Nanobody substitutions against a CHRD domain-containing protein

The starting design is a 125-residue nanobody modelled against a CHRD domain-containing protein from a Deltaproteobacteria bacterium.

Target: MIRIGMVALAFGLAACGSSGPATHFTATMKASNEVGTTVNSSGTGTADYTVDGGTVTFTVNFSGLTSNANMAHIHVGPPGVNGTVAVSFTQLVPHAPDGGFSGSFTAANVLTASIPDGGMGVDAGDFNGLLQLMRAGNTYTNVHTTAYTGGEIRGQNQPQ

Starting design: QVQLVESGGGLVQAGGSLRLACIASGRTFSTYAMAWFRQAPGKEREFVAAISRNGGMTYYGESVKGRFTISRDNAKNTVYLQMNRLKPEDTAVYFCAAILETYDDSGYPTKREFWGQGTQVTVSS

The predicted pose of the binder on its target:
């Protein structure tokens, strides 16, 4: 019988080899993650992001929204904080309460974005700065609807 | 503020090609992202393709990727959809959309969108 304890030892090492910075992120979006406005919705969604060189490919899905989706974004912000738009998907949104979209973005799609008080943010075009925020869990995916223009479902983008 | 008129629809055999055009009138075409959507009878309106304001980024729906190409000519206030290898499933009314997303002083987004009347595409088997 091996007594490891788990001890951290063998294990912190065994699982983690020398991996590089995260290149895959997921978000689980729900109304209870919205900040500043009470959102009464059973809607849910997911977002997946994969980094390949200077390109991020994405897939976003949502269902059960209270009205039609009409905008979607990556925002800068830790949990509980509203920040501004870093990447816009709004031209891709299918204007329905269920649906999804996919595509890719590069540095050219990164907008200047920050939280209030300026403690965290990215400048336009700063692809690596955006990835650093995503790796730190400090960005979120948000779907806005006609009923909830400030956002109906939200989820932090988590490295995988 | 912007009016959109689609053209180029029609009847085509499966495997064929069509090129749709959408001409914008009104102000500042170059400030809009442009998109094509389609709607088949009895179905929800479906995203087809989008192109950024300056033409530098394009996006495609999964069902048309590799077959359709969106482009724009800002000097002519026109967006195009080249549709190749058409299938009966592509039969729909195709709508052009102009999308303006603005941000207030706090950085919060607001969307305005403008739609054409649509052009029918019918693909026979």
């Amino acid at each position: 019988m091996i007594r490891i304890g788990m001890v951290a030892l063998a294990f912190g090492l065994a699982a983690c080899g020398s991996s590089g910075p995260a290149t895959h992120f997921t978000a689980t979006m729900k109304a209870s993650n919205e900040v500043g406005t009470t959102v009464n919705s059973s809607g849910t969604g997911t977002a997946d992001y994969t980094v390949d060189g200077g390109t991020v490919t994405f897939t976003v899905n949502f269902s059960g929204l209270t009205s039609n989706a009409n905008m979607a974004h990556i925002h800068v912000g830790p949990p509980g904080v509203n920040g501004t738009v870093a990447v816009s998907f709004t031209q891709l949104v299918p204007h329905a309460p269920d649906g999804g979209f996919s595509g890719s973005f590069t540095a050219a799609n990164v907008l200047t974005a920050s939280i209030p008080d300026g403690g965290m943010g990215v400048d336009a075009g700063d692809f690596n700065g955006l990835l650093q925020l995503m790796r730190a869990g400090n960005t979120y995916t948000n779907v806005h609807t006609t009923a909830y223009t400030g956002g109906e479902i939200r989820g932090q983008n988590q490295p995988q | 503020q912007v009016q959109l008129v689609e053209s180029g629809g029609g009847l085509v055999q499966a495997g064929g090609s069509l090129r749709l055009a959408c001409i914008a009138s009104g102000r500042t075409f170059s400030t809009y992202a442009m998109a094509w959507f389609r709607q088949a009878p009895g179905k929800e309106r479906e995203f087809v393709a989008a192109i950024s304001r300056n033409g530098g980024m394009t996006y495609y729906g999964e069902s048309v990727k590799g077959r359709f190409t969106i482009s724009r000519d800002n000097a002519k206030n026109t967006v195009y959809l080249q549709m190749n290898r058409l299938k009966p499933e592509d039969t729909a009314v195709y709508f052009c959309a102009a999308i303006l997303e603005t941000y207030d002083d706090s950085g919060y987004p607001t969307k305005r969108e403008f739609w054409g009347q649509g052009t029918q595409v019918t693909v026979s088997s």

Numbering is sequential along each chain and follows no antibody scheme. The binder's CDR2 and framework F47 sit on a helix at target Q91 and L92. CDR3 covers target N70, M71, H73, V85 and H95, with its E101 hydrogen bonding to target H73, S88 and T90. All structures and outcomes here come from computation, with no assay behind them.

Each mutant is made from, and compared with, the best design so far, called the baseline.

1. Y to K at position 103, S to D at 106 and Y to R at 108 replace residues that respectively rest on target V85, graze T84 and graze N82. How does binding shift, if at all? Result: Predicted binding hardly shifts, and the baseline stays. Binder K103 grazes target T84, R108 grazes target G150, and D106 has no steady partner. The pose moves, so gains may offset losses.

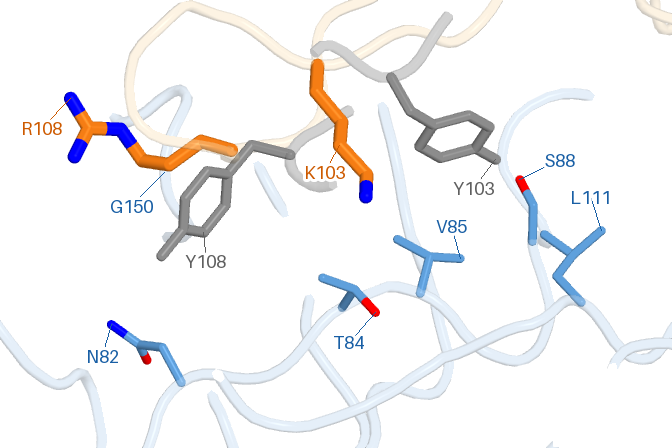
Y to K at 103 and Y to R at 108 near target T84, V85 and G150, with old side chains gray, new ones orange and the target blue. Throughout, dashed lines are the polar contacts of just the one model drawn; only those that persist from model to model count as bonds in the text.

2. S to Q at position 52, T to S at 110 and K to T at 111 come together. Binder S52 has no steady partner, T110 brushes target M71, and K111 meets target N70, M71, T90 and H95. How is the interaction altered? Result: The predicted interaction is greatly enhanced, and this mutant becomes the baseline. Binder T111 keeps target N70 and M71 without lysine's hydrogen bonds, while Q52 brushes target Q91 and N109. A shorter residue at 111 may seat better, but no substitution is isolated.

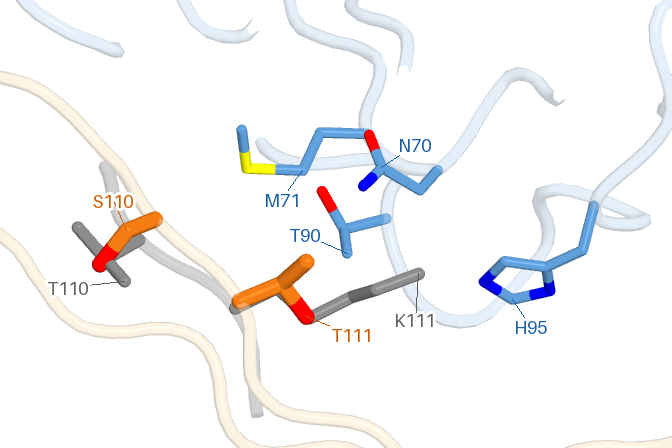
K to T at 111 and T to S at 110 beside target N70, M71, T90 and H95.

3. Binder A50 and I99 lie against target Q91, and G107 skims target T84. Do A to V at position 50, I to Y at 99 and G to Y at 107 strengthen, weaken or preserve binding? Result: They weaken it sharply, by this prediction. No reliable pose emerges, perhaps because the added bulk crowds the interface.

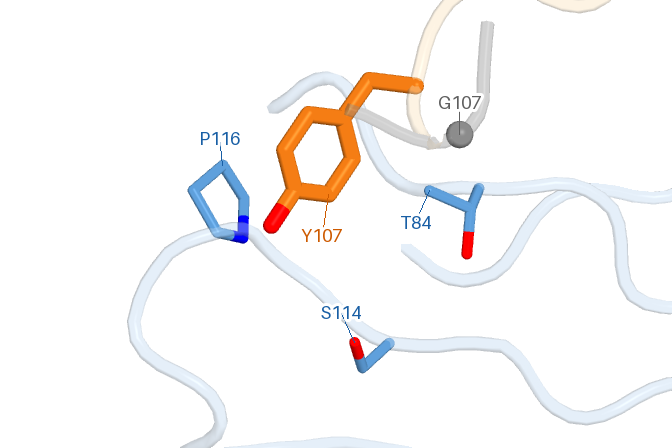
G to Y at 107, laid onto the earlier pose, near target T84, S114 and P116.

4. T to W at position 111 enlarges a residue touching target N70 and M71. Is this the better binder? Result: No, it is predicted to be far worse. Tryptophan also reaches target H95, but the pose moves, suggesting that the ring is hard to accommodate.

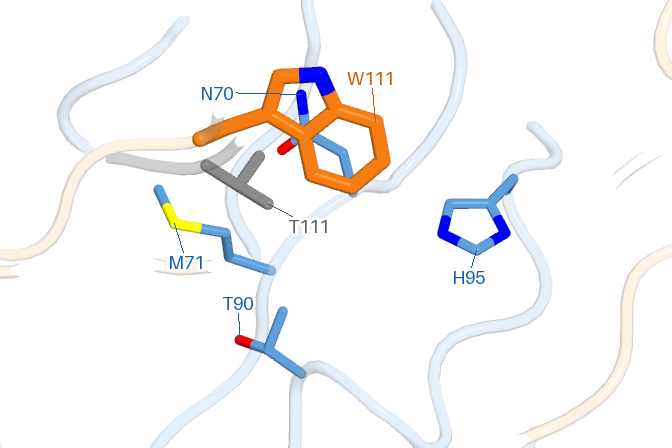
T to W at 111 beside target N70, M71 and H95.

5. Binder Y59 contacts target Q91, L92 and N109, E101 bonds to target H73, S88 and T90, and S110 brushes target M71. What do Y to V at position 59, E to G at 101 and S to G at 110 do to the complex? Result: They greatly weaken the modelled complex, leaving its pose uncertain. Losing glutamate's hydrogen bonds is a plausible cause.

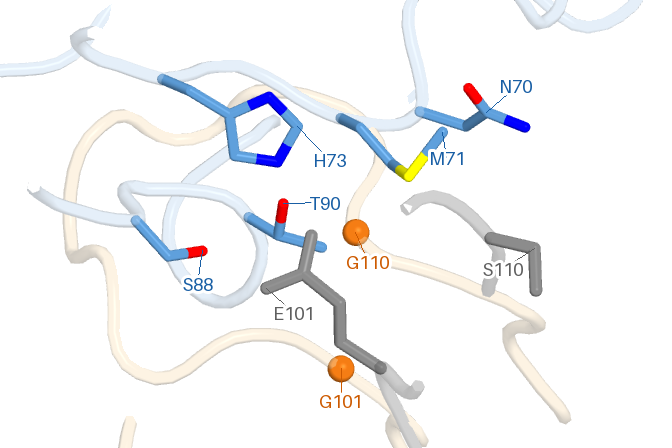
E to G at 101 and S to G at 110, laid onto the earlier pose, near target M71, H73, S88 and T90.

6. Binder Y103 rests on target V85, G107 skims target T84, and P109 nestles against target M71, H73 and V85. Is binding gained or reduced with Y to A at position 103, G to P at 107 and P to L at 109? Result: Predicted binding is much reduced, with no dependable pose. Moving a proline may reshape CDR3.

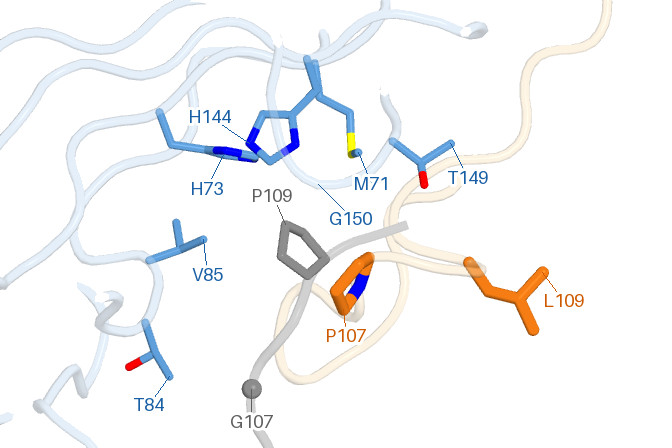
P to L at 109 and G to P at 107, laid onto the earlier pose, near target M71, H73, T84 and V85.

7. Binder A33 in CDR1 touches target Q91. How does binding shift with A to L at position 33? Result: It shifts downward in the prediction. Leucine only grazes target T90, Q91 and H95 in an altered pose, so alanine probably fits the helix more closely.

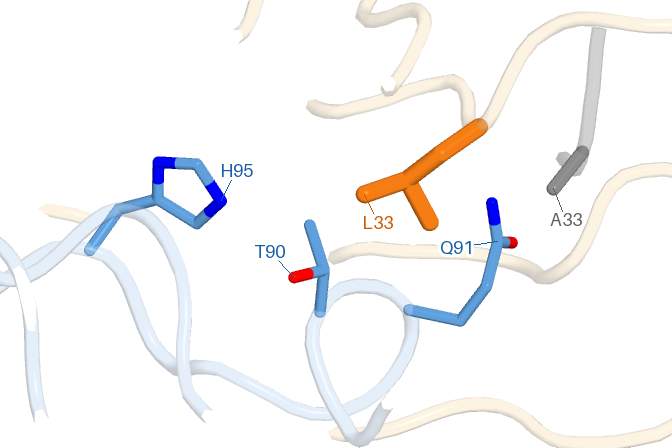
A to L at 33 beside target T90, Q91 and H95.

8. Y to W at position 59, E to Y at 101 and S to T at 110 change residues that respectively touch the target helix, bond to target H73, S88 and T90, and brush target M71. How is the interaction altered? Result: The computed interaction is severely diminished, and no pose is convincing. Tyrosine probably cannot reproduce the carboxylate's hydrogen bonds, though the other substitutions may contribute.

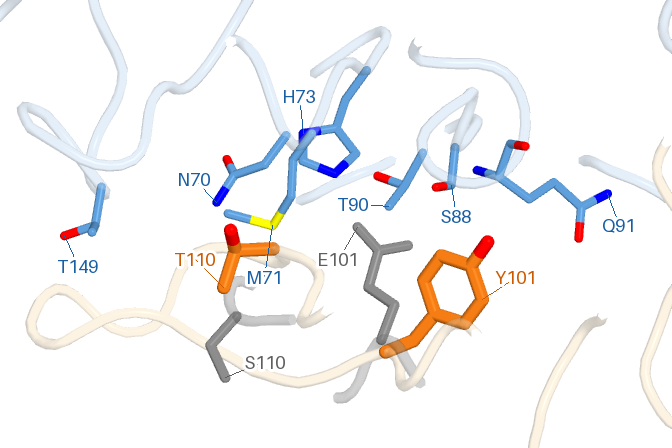
E to Y at 101 and S to T at 110, laid onto the earlier pose, near target M71, H73, S88 and T90.

9. Y to W at position 103 enlarges the ring on target V85. Does it strengthen, weaken or preserve binding? Result: It weakens binding, by this prediction. Tryptophan covers target T84, V85 and L111 in a shifted pose. The broader contact does not explain the loss.

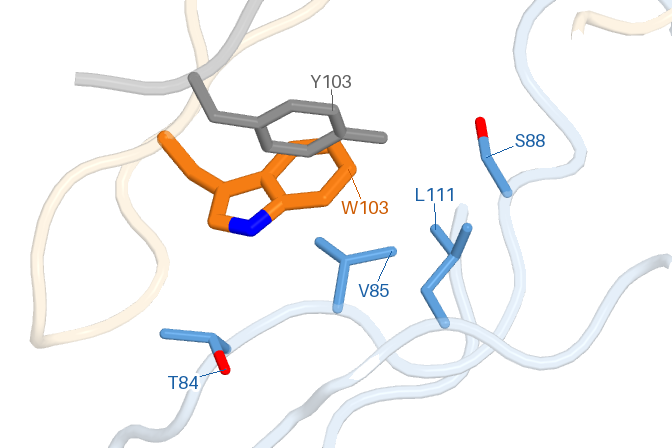
Y to W at 103 beside target T84, V85 and L111.

10. Binder Q52 brushes target Q91 and N109, Y103 meets target V85, and T111 meets target N70 and M71. Do Q to S at position 52, Y to E at 103 and T to Y at 111 make a better binder? Result: No, it is predicted to be far worse, with no trustworthy pose. Charge beside the hydrophobic valine and bulk at binder position 111 may both hurt.

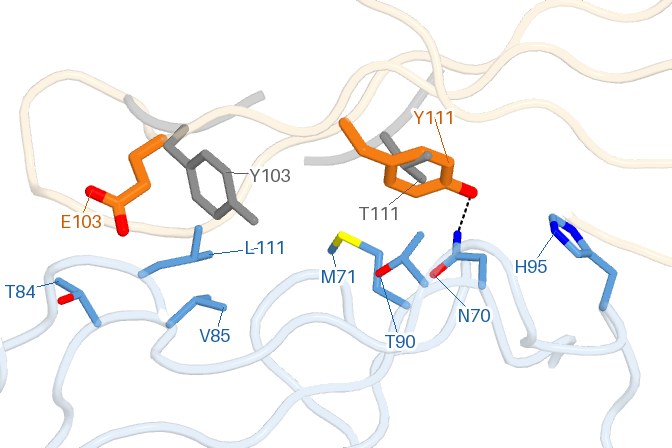
T to Y at 111 and Y to E at 103 near target N70, M71 and V85.

11. Binder I99 touches target Q91, P109 touches target M71, H73 and V85, and E113 hydrogen bonds to target H95. What do I to L at position 99, P to D at 109 and E to R at 113 do to the complex? Result: Its predicted strength falls steeply, and the pose is unresolved. Burying aspartate or reversing the charge beside target H95 could be responsible.

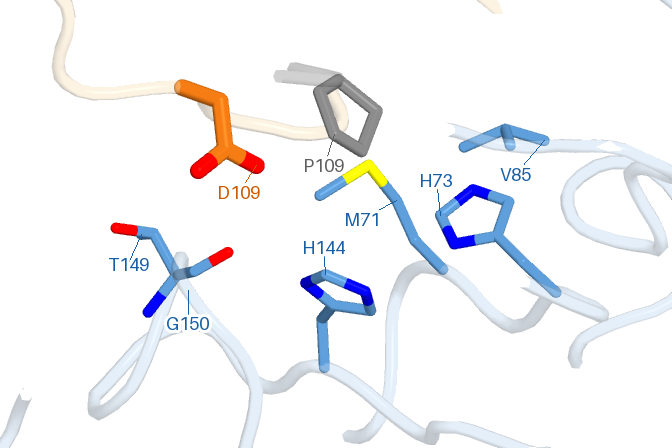
P to D at 109, laid onto the earlier pose, near target M71, H73 and V85.

12. Q to F at position 52, Y to S at 103 and T to L at 111 alter residues beside target Q91, V85 and M71, respectively. Is binding gained or reduced? Result: Computed binding is greatly reduced. Binder F52 presses on target Q91 and the new leucine keeps target N70 and M71, but binder S103 has no steady partner. The missing tyrosine ring may contribute.

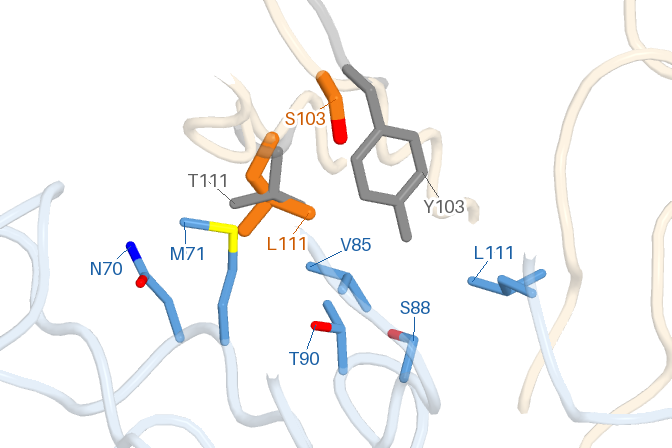
T to L at 111 and Y to S at 103 near target N70, M71 and V85.

13. Binder Q52 lightly touches target Q91 and N109. How does binding shift with Q to R at position 52? Result: It shifts far downward in the prediction, with no reliable pose. Such light contacts do not explain this, though arginine's length or charge might.

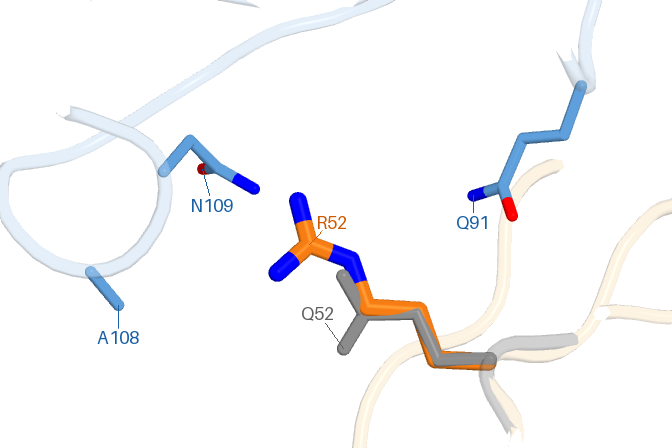
Q to R at 52, laid onto the earlier pose, near target Q91, A108 and N109.

14. A to L at position 35, Y to S at 103 and S to A at 106 replace residues that respectively graze target Q91, rest on V85 and graze T84. How is the interaction altered? Result: The modelled interaction is greatly diminished. The light contacts persist in a changed pose, but binder S103 loses target V85, again suggesting that the ring matters.

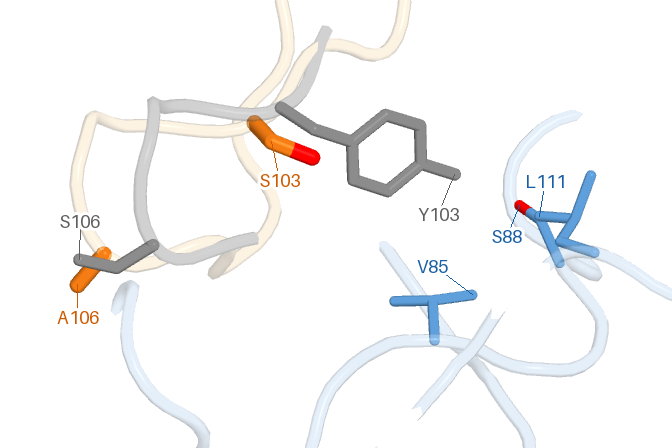
Y to S at 103 and S to A at 106 near target V85, S88 and L111.

15. Binder Y59 contacts target Q91, L92 and N109, Y103 meets target V85, and S110 brushes target M71. Do Y to M at position 59, Y to R at 103 and S to Y at 110 strengthen, weaken or preserve binding? Result: They weaken it greatly, by this prediction. In a shifted pose, methionine lies against target L92 and F101, tyrosine brushes target M71, and arginine only skims target V85 and L111. Poorer packing at binder position 103 may contribute.

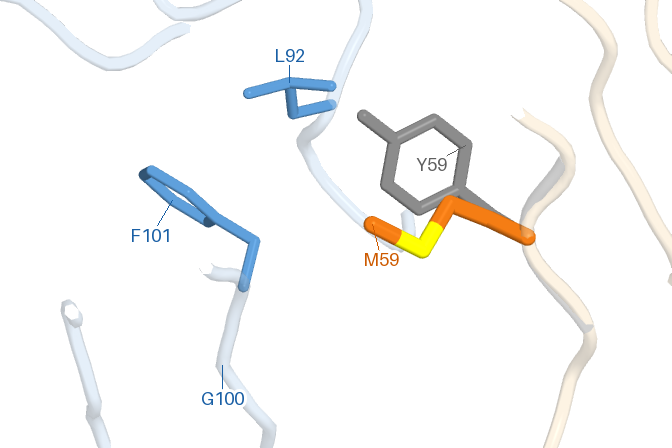
Y to M at 59, with the old binder laid onto the new pose, near target L92, G100 and F101.

16. P to Y at position 109 replaces the residue against target M71, H73 and V85. Is this the better binder? Result: No, it is predicted to be far worse and has no convincing pose. Proline's compact, rigid ring probably suits both this patch and the loop's shape.

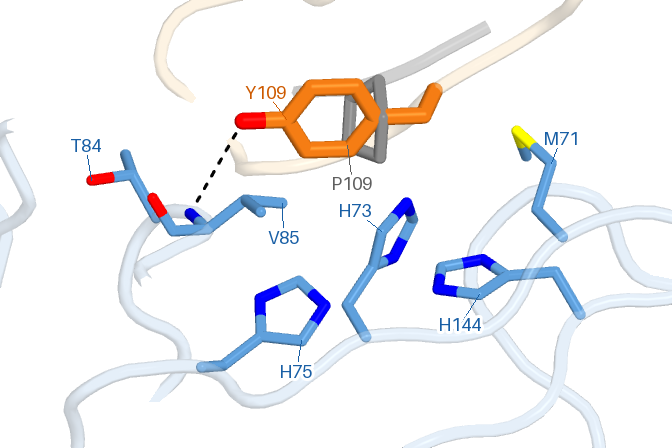
P to Y at 109 near target M71, H73 and V85.

17. Binder T111 sits against target N70 and M71. What does T to Y at position 111 do to the complex? Result: It greatly weakens the modelled complex. Tyrosine keeps both partners and adds target T90, so the contacts do not explain the drop. As with tryptophan, size may be the problem.

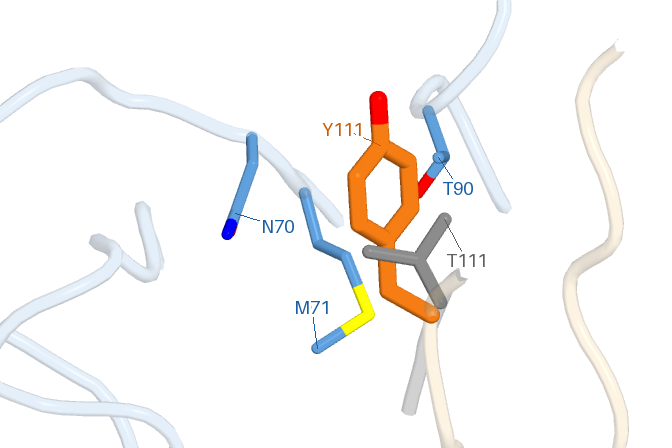
T to Y at 111 beside target N70, M71 and T90.

18. Binder Y59 rests on target Q91 and L92 and hydrogen bonds to target N109. Is binding gained or reduced with Y to N at position 59? Result: A large gain is predicted, and this mutant becomes the baseline. Asparagine hydrogen bonds to the backbone of target L92 and G100 and touches target F101. The pose shifts, bringing binder F37 onto target H95 and binder F47 onto target P94. The short amide probably allows backbone bonds that the long ring cannot make.

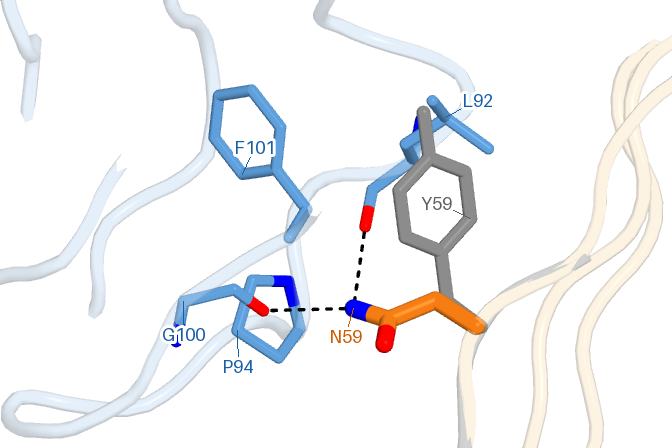
Y to N at 59, with the old binder laid onto the new pose, near target L92, P94, G100 and F101.

The best design overall carries S to Q at position 52, Y to N at 59, T to S at 110 and K to T at 111. It is predicted to bind far better than the start.

Final design: QVQLVESGGGLVQAGGSLRLACIASGRTFSTYAMAWFRQAPGKEREFVAAIQRNGGMTNYGESVKGRFTISRDNAKNTVYLQMNRLKPEDTAVYFCAAILETYDDSGYPSTREFWGQGTQVTVSS

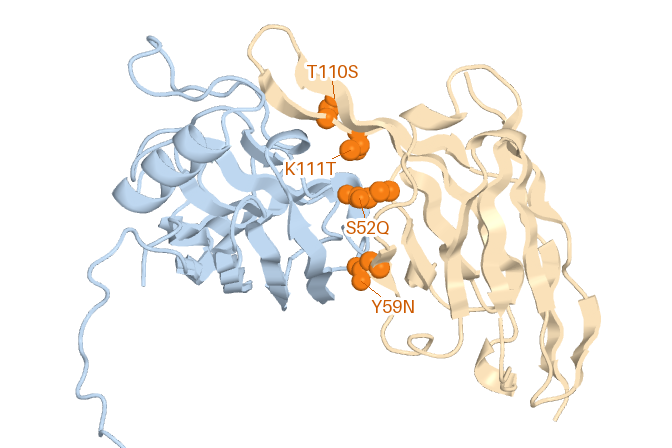
The final complex, with the target pale blue, the binder pale orange and side chains that differ from the start as orange spheres.

Against this target, the predictions favor a short polar side chain at binder position 59, where asparagine bonds to the target backbone. Around target Q91 and L92, they favor a small alanine at binder position 33 over leucine, and a neutral glutamine at 52 over arginine. The binder's framework aromatics F37 and F47 cover the adjoining target loop.

In CDR3, they favor proline at 109 against target M71, H73 and V85, a small threonine at 111 against target M71, and tyrosine at 103 on target V85. Binder E101 appears worth keeping for its hydrogen bonds, although it is only ever changed alongside other residues. The predictions disfavor aromatic rings at binder positions 109 and 111 and tryptophan at 103: a larger side chain can touch more of this target and still lower predicted binding.